# Fitting a nanobody to a greasy patch with a charged rim

How do you cover a hydrophobic patch without stranding the charges around it? That is the problem posed by this site on an anti-anti-sigma factor from Kineosporiaceae. Its helices offer valines and leucines and a neighboring loop adds phenylalanines, but close by sit arginines and aspartates that need either water or a polar partner.

The target sequence: MRLEALPERRNGVRVLRAHGELDVTAAPAVLPGVPDLVADAAAVVLDLSALSFFDSAGVRLVDQLSRECTRSRAPFRVVAPPRTPSRRVLELVGLDALADDDLPAALRAVGGAVGSGGAGGA

The starting nanobody: QVQLVESGGGLVQAGGSLRLSCAASGIISSIEFLGWYRQAPGKERELVAGILTESGRAYYADSVKGRFTISRDNAKNTVYLQMNSLKPEDTAVYYCAAIKNLYTRKMYWGQGTQVTVSS

Here is the predicted structure of the unmutated complex.
Amino acid sequence: MRLEALPERRNGVRVLRAHGELDVTAAPAVLPGVPDLVADAAAVVLDLSALSFFDSAGVRLVDQLSRECTRSRAPFRVVAPPRTPSRRVLELVGLDALADDDLPAALRAVGGAVGSGGAGGA
Amino acid sequence: QVQLVESGGGLVQAGGSLRLSCAASGIISSIEFLGWYRQAPGKERELVAGILTESGRAYYADSVKGRFTISRDNAKNTVYLQMNSLKPEDTAVYYCAAIKNLYTRKMYWGQGTQVTVSS
Repeated sequence: MRLEALPERRNGVRVLRAHGELDVTAAPAVLPGVPDLVADAAAVVLDLSALSFFDSAGVRLVDQLSRECTRSRAPFRVVAPPRTPSRRVLELVGLDALADDDLPAALRAVGGAVGSGGAGGA
Repeated sequence: QVQLVESGGGLVQAGGSLRLSCAASGIISSIEFLGWYRQAPGKERELVAGILTESGRAYYADSVKGRFTISRDNAKNTVYLQMNSLKPEDTAVYYCAAIKNLYTRKMYWGQGTQVTVSS
């Protein structure tokens, strides 16, 4: 499993796309780097749409990102399409309020919190 | 194999409090999530509150946020649900549940304990 930071958006929204399988053997390689991945982001979107496997390690990643974003006062959303493994697990553990169906929905949700694409005037 | 023993249910007036407890035993190494679900008459079973065992992070249904508190004792495989400001709509059978592996989502359930909130 790896997290790919997509090309930086002009409004400071950071999109992290997860690939492969995030499991307990992969988590030690990923979780320590989470603070650096979200540092100075205006908002963060974690895109889980490409994952075929999601378990407690994935929940821990979502939880840690949520905590870091709360600390930095950055909005945080997760892309977890309906009826995917990630969406089902998030629903079971009560984290589905963070989930959006697709990337455009997540980008709209964080864009409302950080303002529109006109932020360059600030 | 996981065994779950619930206690603490009962009848209480609206605005009152109850504390539920659930002890997990058996083959309990690697339980990833412990929580409380409830089923009101004619409704589907729904999550109330849960804890990820690795992090200790608690999660709540929106309908109970601010009123219910889940906690875990130092033994780590016993969870409590403190229910305050109870409302008649909280009336349900409350089930303790364990999930050993969140990927498979296989649930182990207790027998349930009735909570009845009278107006």

Every structure and outcome here is predicted, and none rests on a binding measurement. Residues are numbered sequentially along each chain, without an antibody numbering scheme. Each design is built from and compared with the best so far, called the template.

## The CDR2 and CDR3 binding loops

The first design changes tyrosine 103 to asparagine and arginine 105 to proline, which is predicted to leave the binder holding the target less tightly. In the template's CDR3, Tyr103 rests on target Phe53 and Asp55, while Arg105 lies against target Arg88, Val89 and Leu92. The variant has no reliable modelled pose, so lost packing and proline's backbone restriction are only possible explanations.

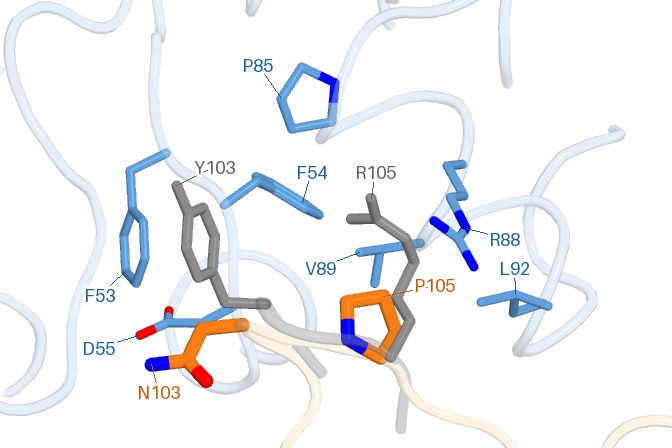
Tyrosine 103 to asparagine and arginine 105 to proline, with old side chains gray, new ones orange, and target residues including Phe53 and Arg88 blue. Throughout, dashed lines are the polar contacts of just the one model drawn; the text goes by what most predictions agree on, which may be fewer bonds.

With leucine 52 to proline and leucine 102 to valine, computed binding is on par with the template's. In CDR2, Pro52 gives up the contact with target Val59. Val102 keeps target Asp55 and Val89 but trades Ser56 and Val93 for Leu92. Smaller nonpolar residues seem tolerable here, though the template stays.

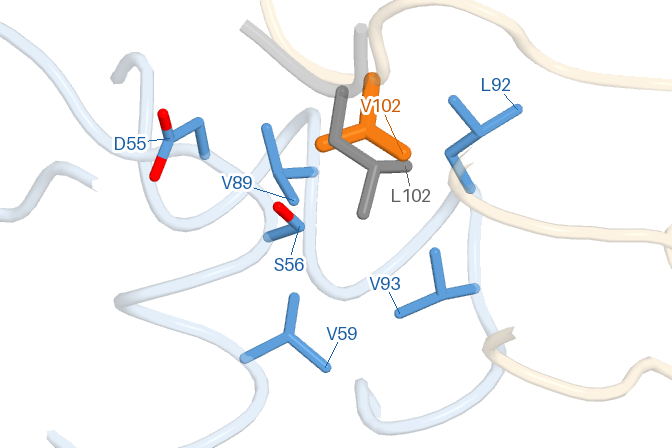
Leucine 102 to valine, near target Asp55, Val89, Leu92 and Val93.

Per the model, binding moves downward after changing serine 55 to arginine and tyrosine 103 to phenylalanine. Binder Ser55 only grazes target Asp63 and Arg67. An arginine there might be repelled by Arg67, and Phe103 lacks tyrosine's hydroxyl, but no trustworthy pose emerges to test either idea.

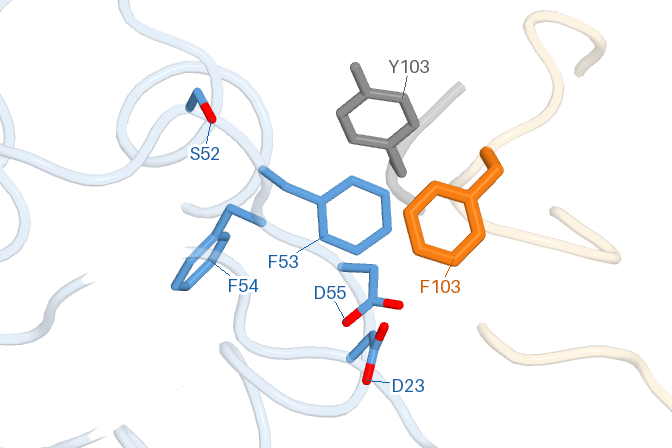
Tyrosine 103 to phenylalanine, laid onto the template's pose beside target Ser52, Phe53 and Asp55.

## Around the hydrophobic center

Changing isoleucine 31 to serine and lysine 106 to asparagine is expected to make binding far tighter. Neither position, in CDR1 and CDR3 respectively, touches the target consistently before or after. Elsewhere, binder Leu52 gains contact with target Ser56 and Arg60, yet binder Tyr59 loses its hydrogen bond to target Asp63, and binder Glu32 approaches the like-charged target Asp55. These mixed shifts do not explain so large a gain, which may involve loop shape. Both substitutions enter the template.

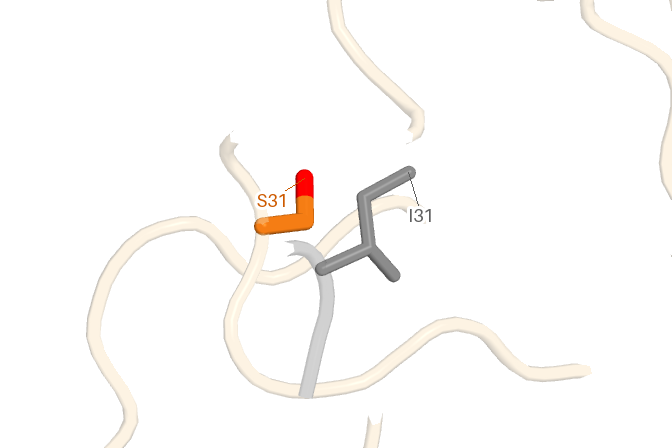
Isoleucine 31 to serine, with no target residue close enough to draw.

For the variant with leucine 52 to phenylalanine and leucine 102 to threonine, predicted binding is far weaker. In the new template, Leu52 lies against target Ser56, Val59 and Arg60, and Leu102 against target Ser56, Val89, Leu92 and Val93. The variant cannot be placed with confidence. Perhaps the ring crowds its neighbors, or threonine is too polar for the patch.

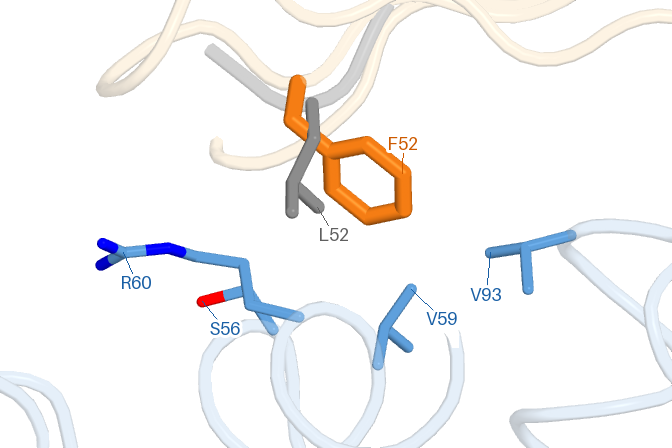
Leucine 52 to phenylalanine, overlaid on the template's pose near target Ser56, Val59 and Arg60.

Modelled binding falls steeply after leucine 102 to arginine and arginine 105 to tyrosine. Both original residues help cover target Leu92, and their replacements yield no dependable pose. Burying a charge among the target's valines and leucines is a plausible cost, although the tyrosine could contribute too.

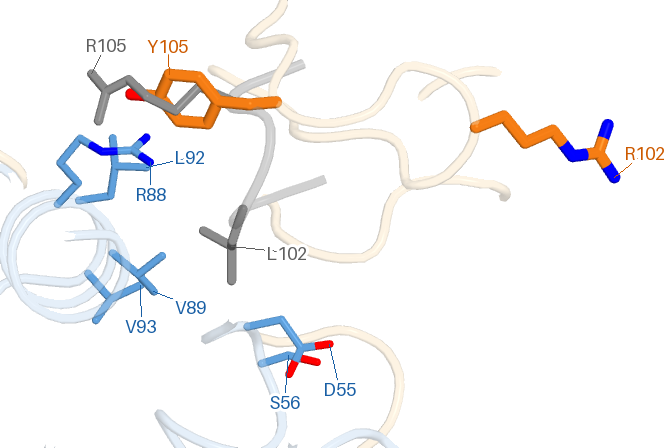
Leucine 102 to arginine and arginine 105 to tyrosine, laid onto the template's pose by target Arg88, Val89 and Leu92.

Swapping leucine 52 to glutamate and arginine 105 to leucine is predicted to loosen binding greatly. Glu52 forms a salt bridge with target Arg60 but lets go of Val59, while Leu105 touches target Arg88 instead of Leu92. Binder Met107 also leaves Leu92, and binder Tyr103 loses its hydrogen bond to the backbone of target Ser52. The new salt bridge apparently cannot repay these losses.

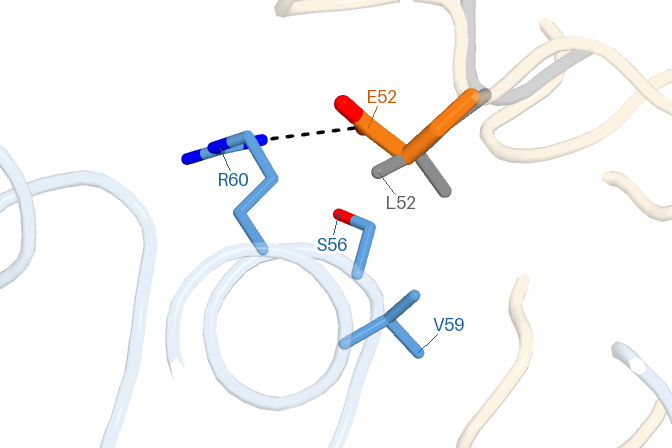
Leucine 52 to glutamate, with target Ser56, Val59 and Arg60.

The next design carries leucine 52 to lysine and isoleucine 99 to aspartate, and its computed binding is far weaker than the template's. Ile99, in CDR3, normally sits against target Leu92. No convincing pose is found, but both substitutions put charge where hydrocarbon made contact, and the lysine would lie near target Arg60.

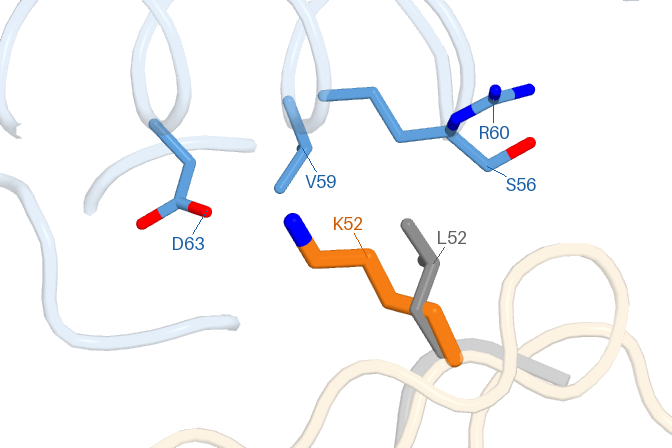
Leucine 52 to lysine, superimposed on the template's pose near target Val59, Arg60 and Asp63.

## The target's Arg60 and phenylalanine loop

Per the model, glutamate 54 to aspartate with tyrosine 103 to serine moves binding neither up nor down. In CDR2, the shorter Asp54 keeps the salt bridge to target Arg60 and adds a hydrogen bond to target Ser56. Ser103 still touches target Phe53 but loses Pro85 and the Ser52 backbone bond. Gains and losses may cancel, and neither substitution is kept.

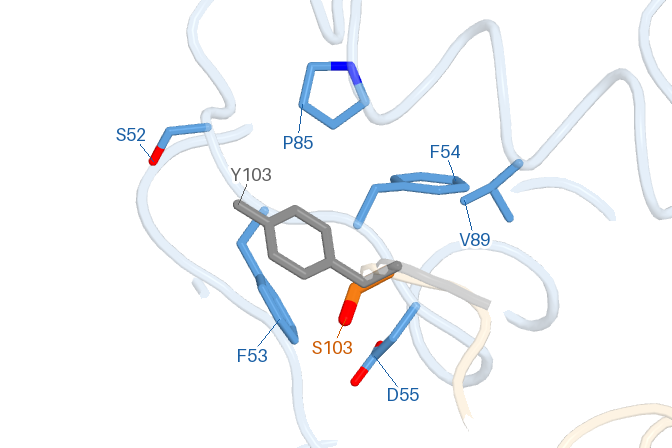
Tyrosine 103 to serine, beside target Ser52, Phe53 and Pro85.

Changing threonine 53 to valine and glutamate 54 to aspartate is expected to leave binding about as tight. Binder position 53 has no lasting contact either way, and Asp54 again pairs with target Arg60. Either acid seems to serve, and the template is unchanged.

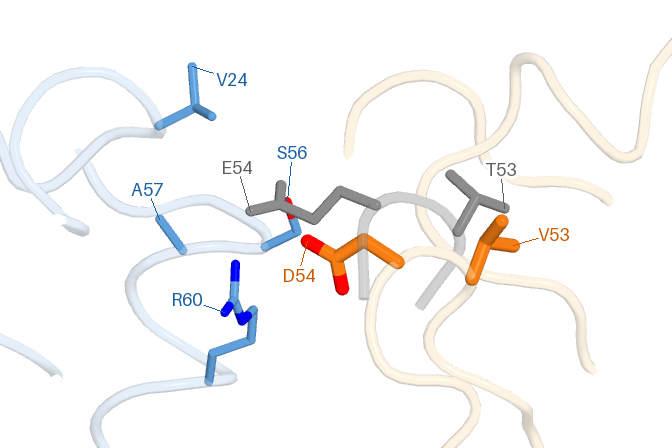
Threonine 53 to valine and glutamate 54 to aspartate, near target Ser56 and Arg60.

With tyrosine 103 to tryptophan and arginine 105 to glutamine, predicted binding roughly matches the template's. Trp103 spreads over target Ser52, Phe53, Phe54, Pro85 and Ser86 but lacks the backbone hydrogen bond, while Gln105 touches target Arg88 and Leu92. Meanwhile, binder Leu52 slips off target Arg60, and binder Leu102 off target Val93. Broader coverage at the edge brings no evident net benefit, and the template stands.

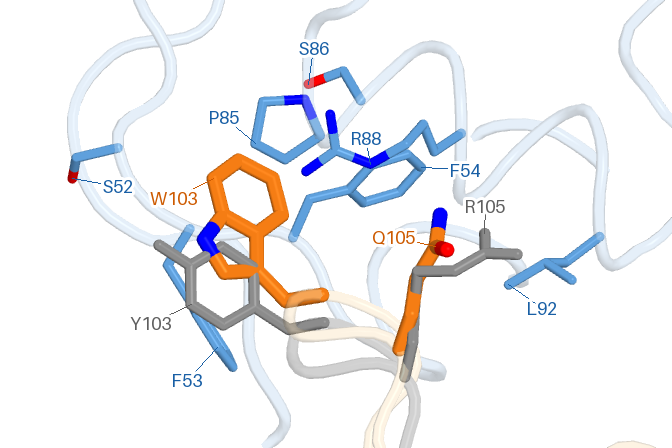
Tyrosine 103 to tryptophan and arginine 105 to glutamine, with target Phe53, Pro85, Arg88 and Leu92.

## The target's Asp63 and the periphery

Modelled binding rises after glutamate 54 to aspartate and tyrosine 59 to tryptophan. Asp54 retains the bridge to target Arg60. In CDR2, Tyr59 lay against target Val59, Asp63 and Leu95. Trp59 keeps Val59 and Leu95 and reaches Val93, both packing against it and hydrogen bonding to its backbone. Since Asp54 has appeared in designs with no gain, tryptophan is the likelier cause, though it is not tested alone. Both join the template.

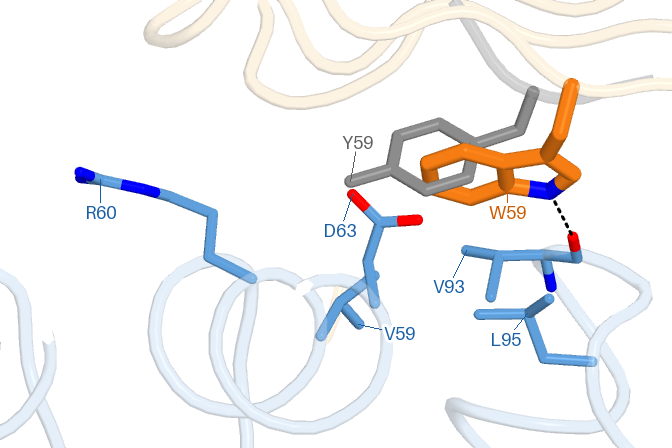
Tyrosine 59 to tryptophan, among target Val59, Asp63, Val93 and Leu95.

Changing serine 55 to valine and tryptophan 59 back to tyrosine is predicted to weaken the grip. Val55 settles against target Arg60, which serine only brushed. Tyr59 hydrogen bonds to target Asp63 but loses target Val59 and Val93. This again suggests that tryptophan's reach matters, although valine may share the blame.

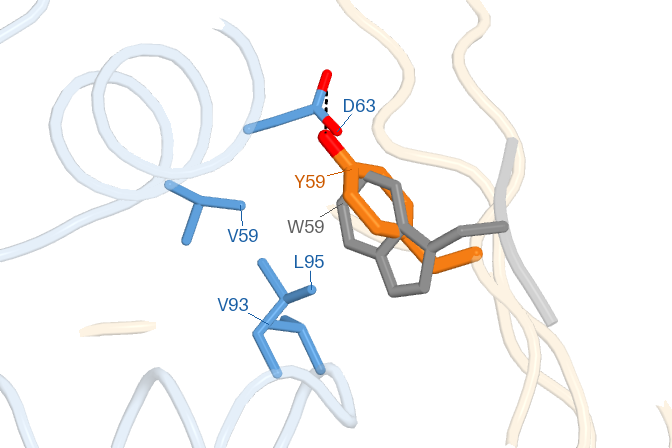
Tryptophan 59 to tyrosine, with target Val59, Asp63, Val93 and Leu95.

For arginine 57 to aspartate with tyrosine 103 to phenylalanine, computed binding is weaker than the template's. In CDR2, Arg57 forms a salt bridge with target Asp63 despite lying near target Arg67, whereas Asp57 confronts Asp63 with a like charge. Phe103 keeps the ring contacts but cannot hydrogen bond to target Ser52. Either loss could matter, and a new backbone hydrogen bond from binder Ala58 to target Arg67 seems not to compensate.

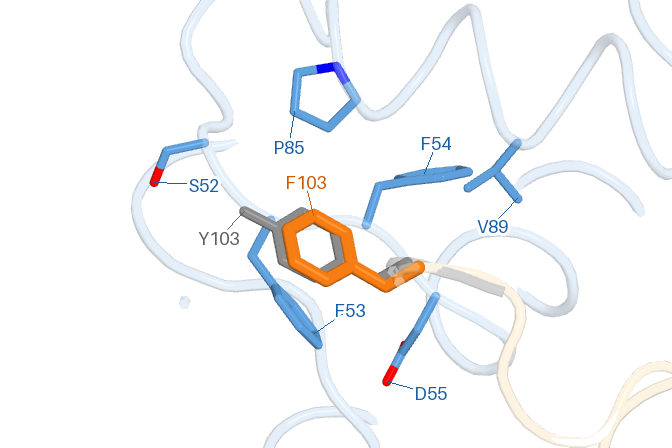
Tyrosine 103 to phenylalanine, beside target Ser52, Phe53, Phe54 and Pro85.

Per the model, binding moves upward after serine 29 to aspartate and lysine 100 to leucine. Neither position, in CDR1 and CDR3 respectively, holds a stable contact with the target before or after, so the contacts leave this gain unexplained. Both substitutions are kept.

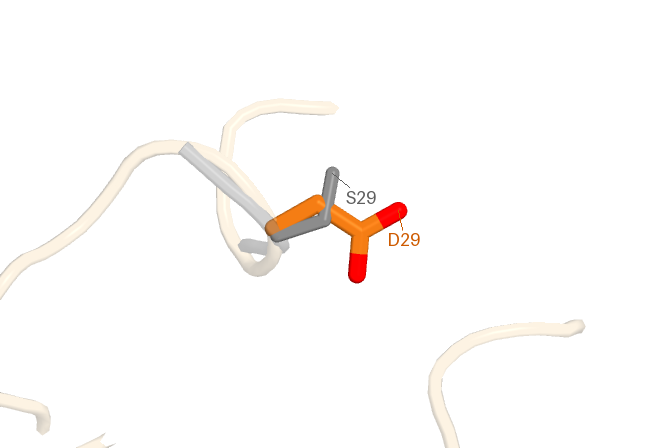
Serine 29 to aspartate, with no target residue near enough to show.

## The whole interface

That last design is the best overall, with far stronger predicted binding than the start and a confidently modelled interface. It carries Asp29, Ser31, Asp54, Trp59, Leu100 and Asn106.

Its sequence: QVQLVESGGGLVQAGGSLRLSCAASGIIDSSEFLGWYRQAPGKERELVAGILTDSGRAWYADSVKGRFTISRDNAKNTVYLQMNSLKPEDTAVYYCAAILNLYTRNMYWGQGTQVTVSS

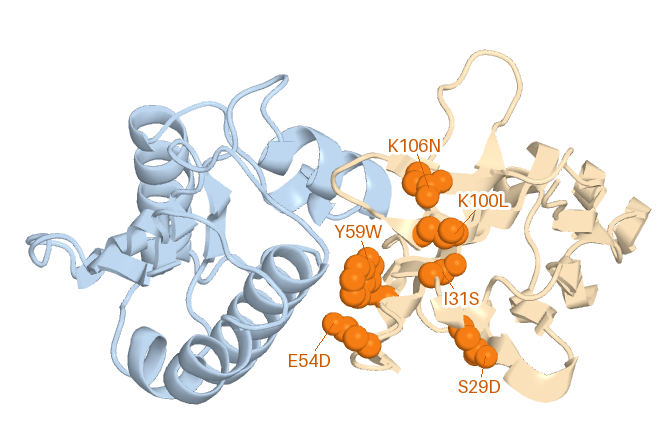
The final complex, with the target pale blue, the binder pale orange, and side chains that differ from the start as orange spheres.

The predictions favor a nonpolar center. Binder Phe33, Ile99, Leu102 and Met107 cover the target's Val89, Leu92 and Val93 patch, while binder Leu52 covers target Val59. Compact hydrophobic side chains suit binder positions 52 and 102. Tryptophan appears preferable at binder position 59, where it bonds to the backbone of target Val93, much as framework Tyr37 does to that of target Leu92.

At the rim, they favor an acid at binder position 54 facing target Arg60, and arginine at 57 facing target Asp63. Binder Tyr103 supplies both packing and a hydrogen bond, though designs with serine or tryptophan there hold level. Loop positions outside the contact surface also deserve attention, since the largest predicted gain comes from such a pair.

The main thing to avoid is charge at binder positions 52, 99 and 102. Each such substitution comes paired with another, but every design containing one is predicted to bind far more weakly, even when it gains a salt bridge.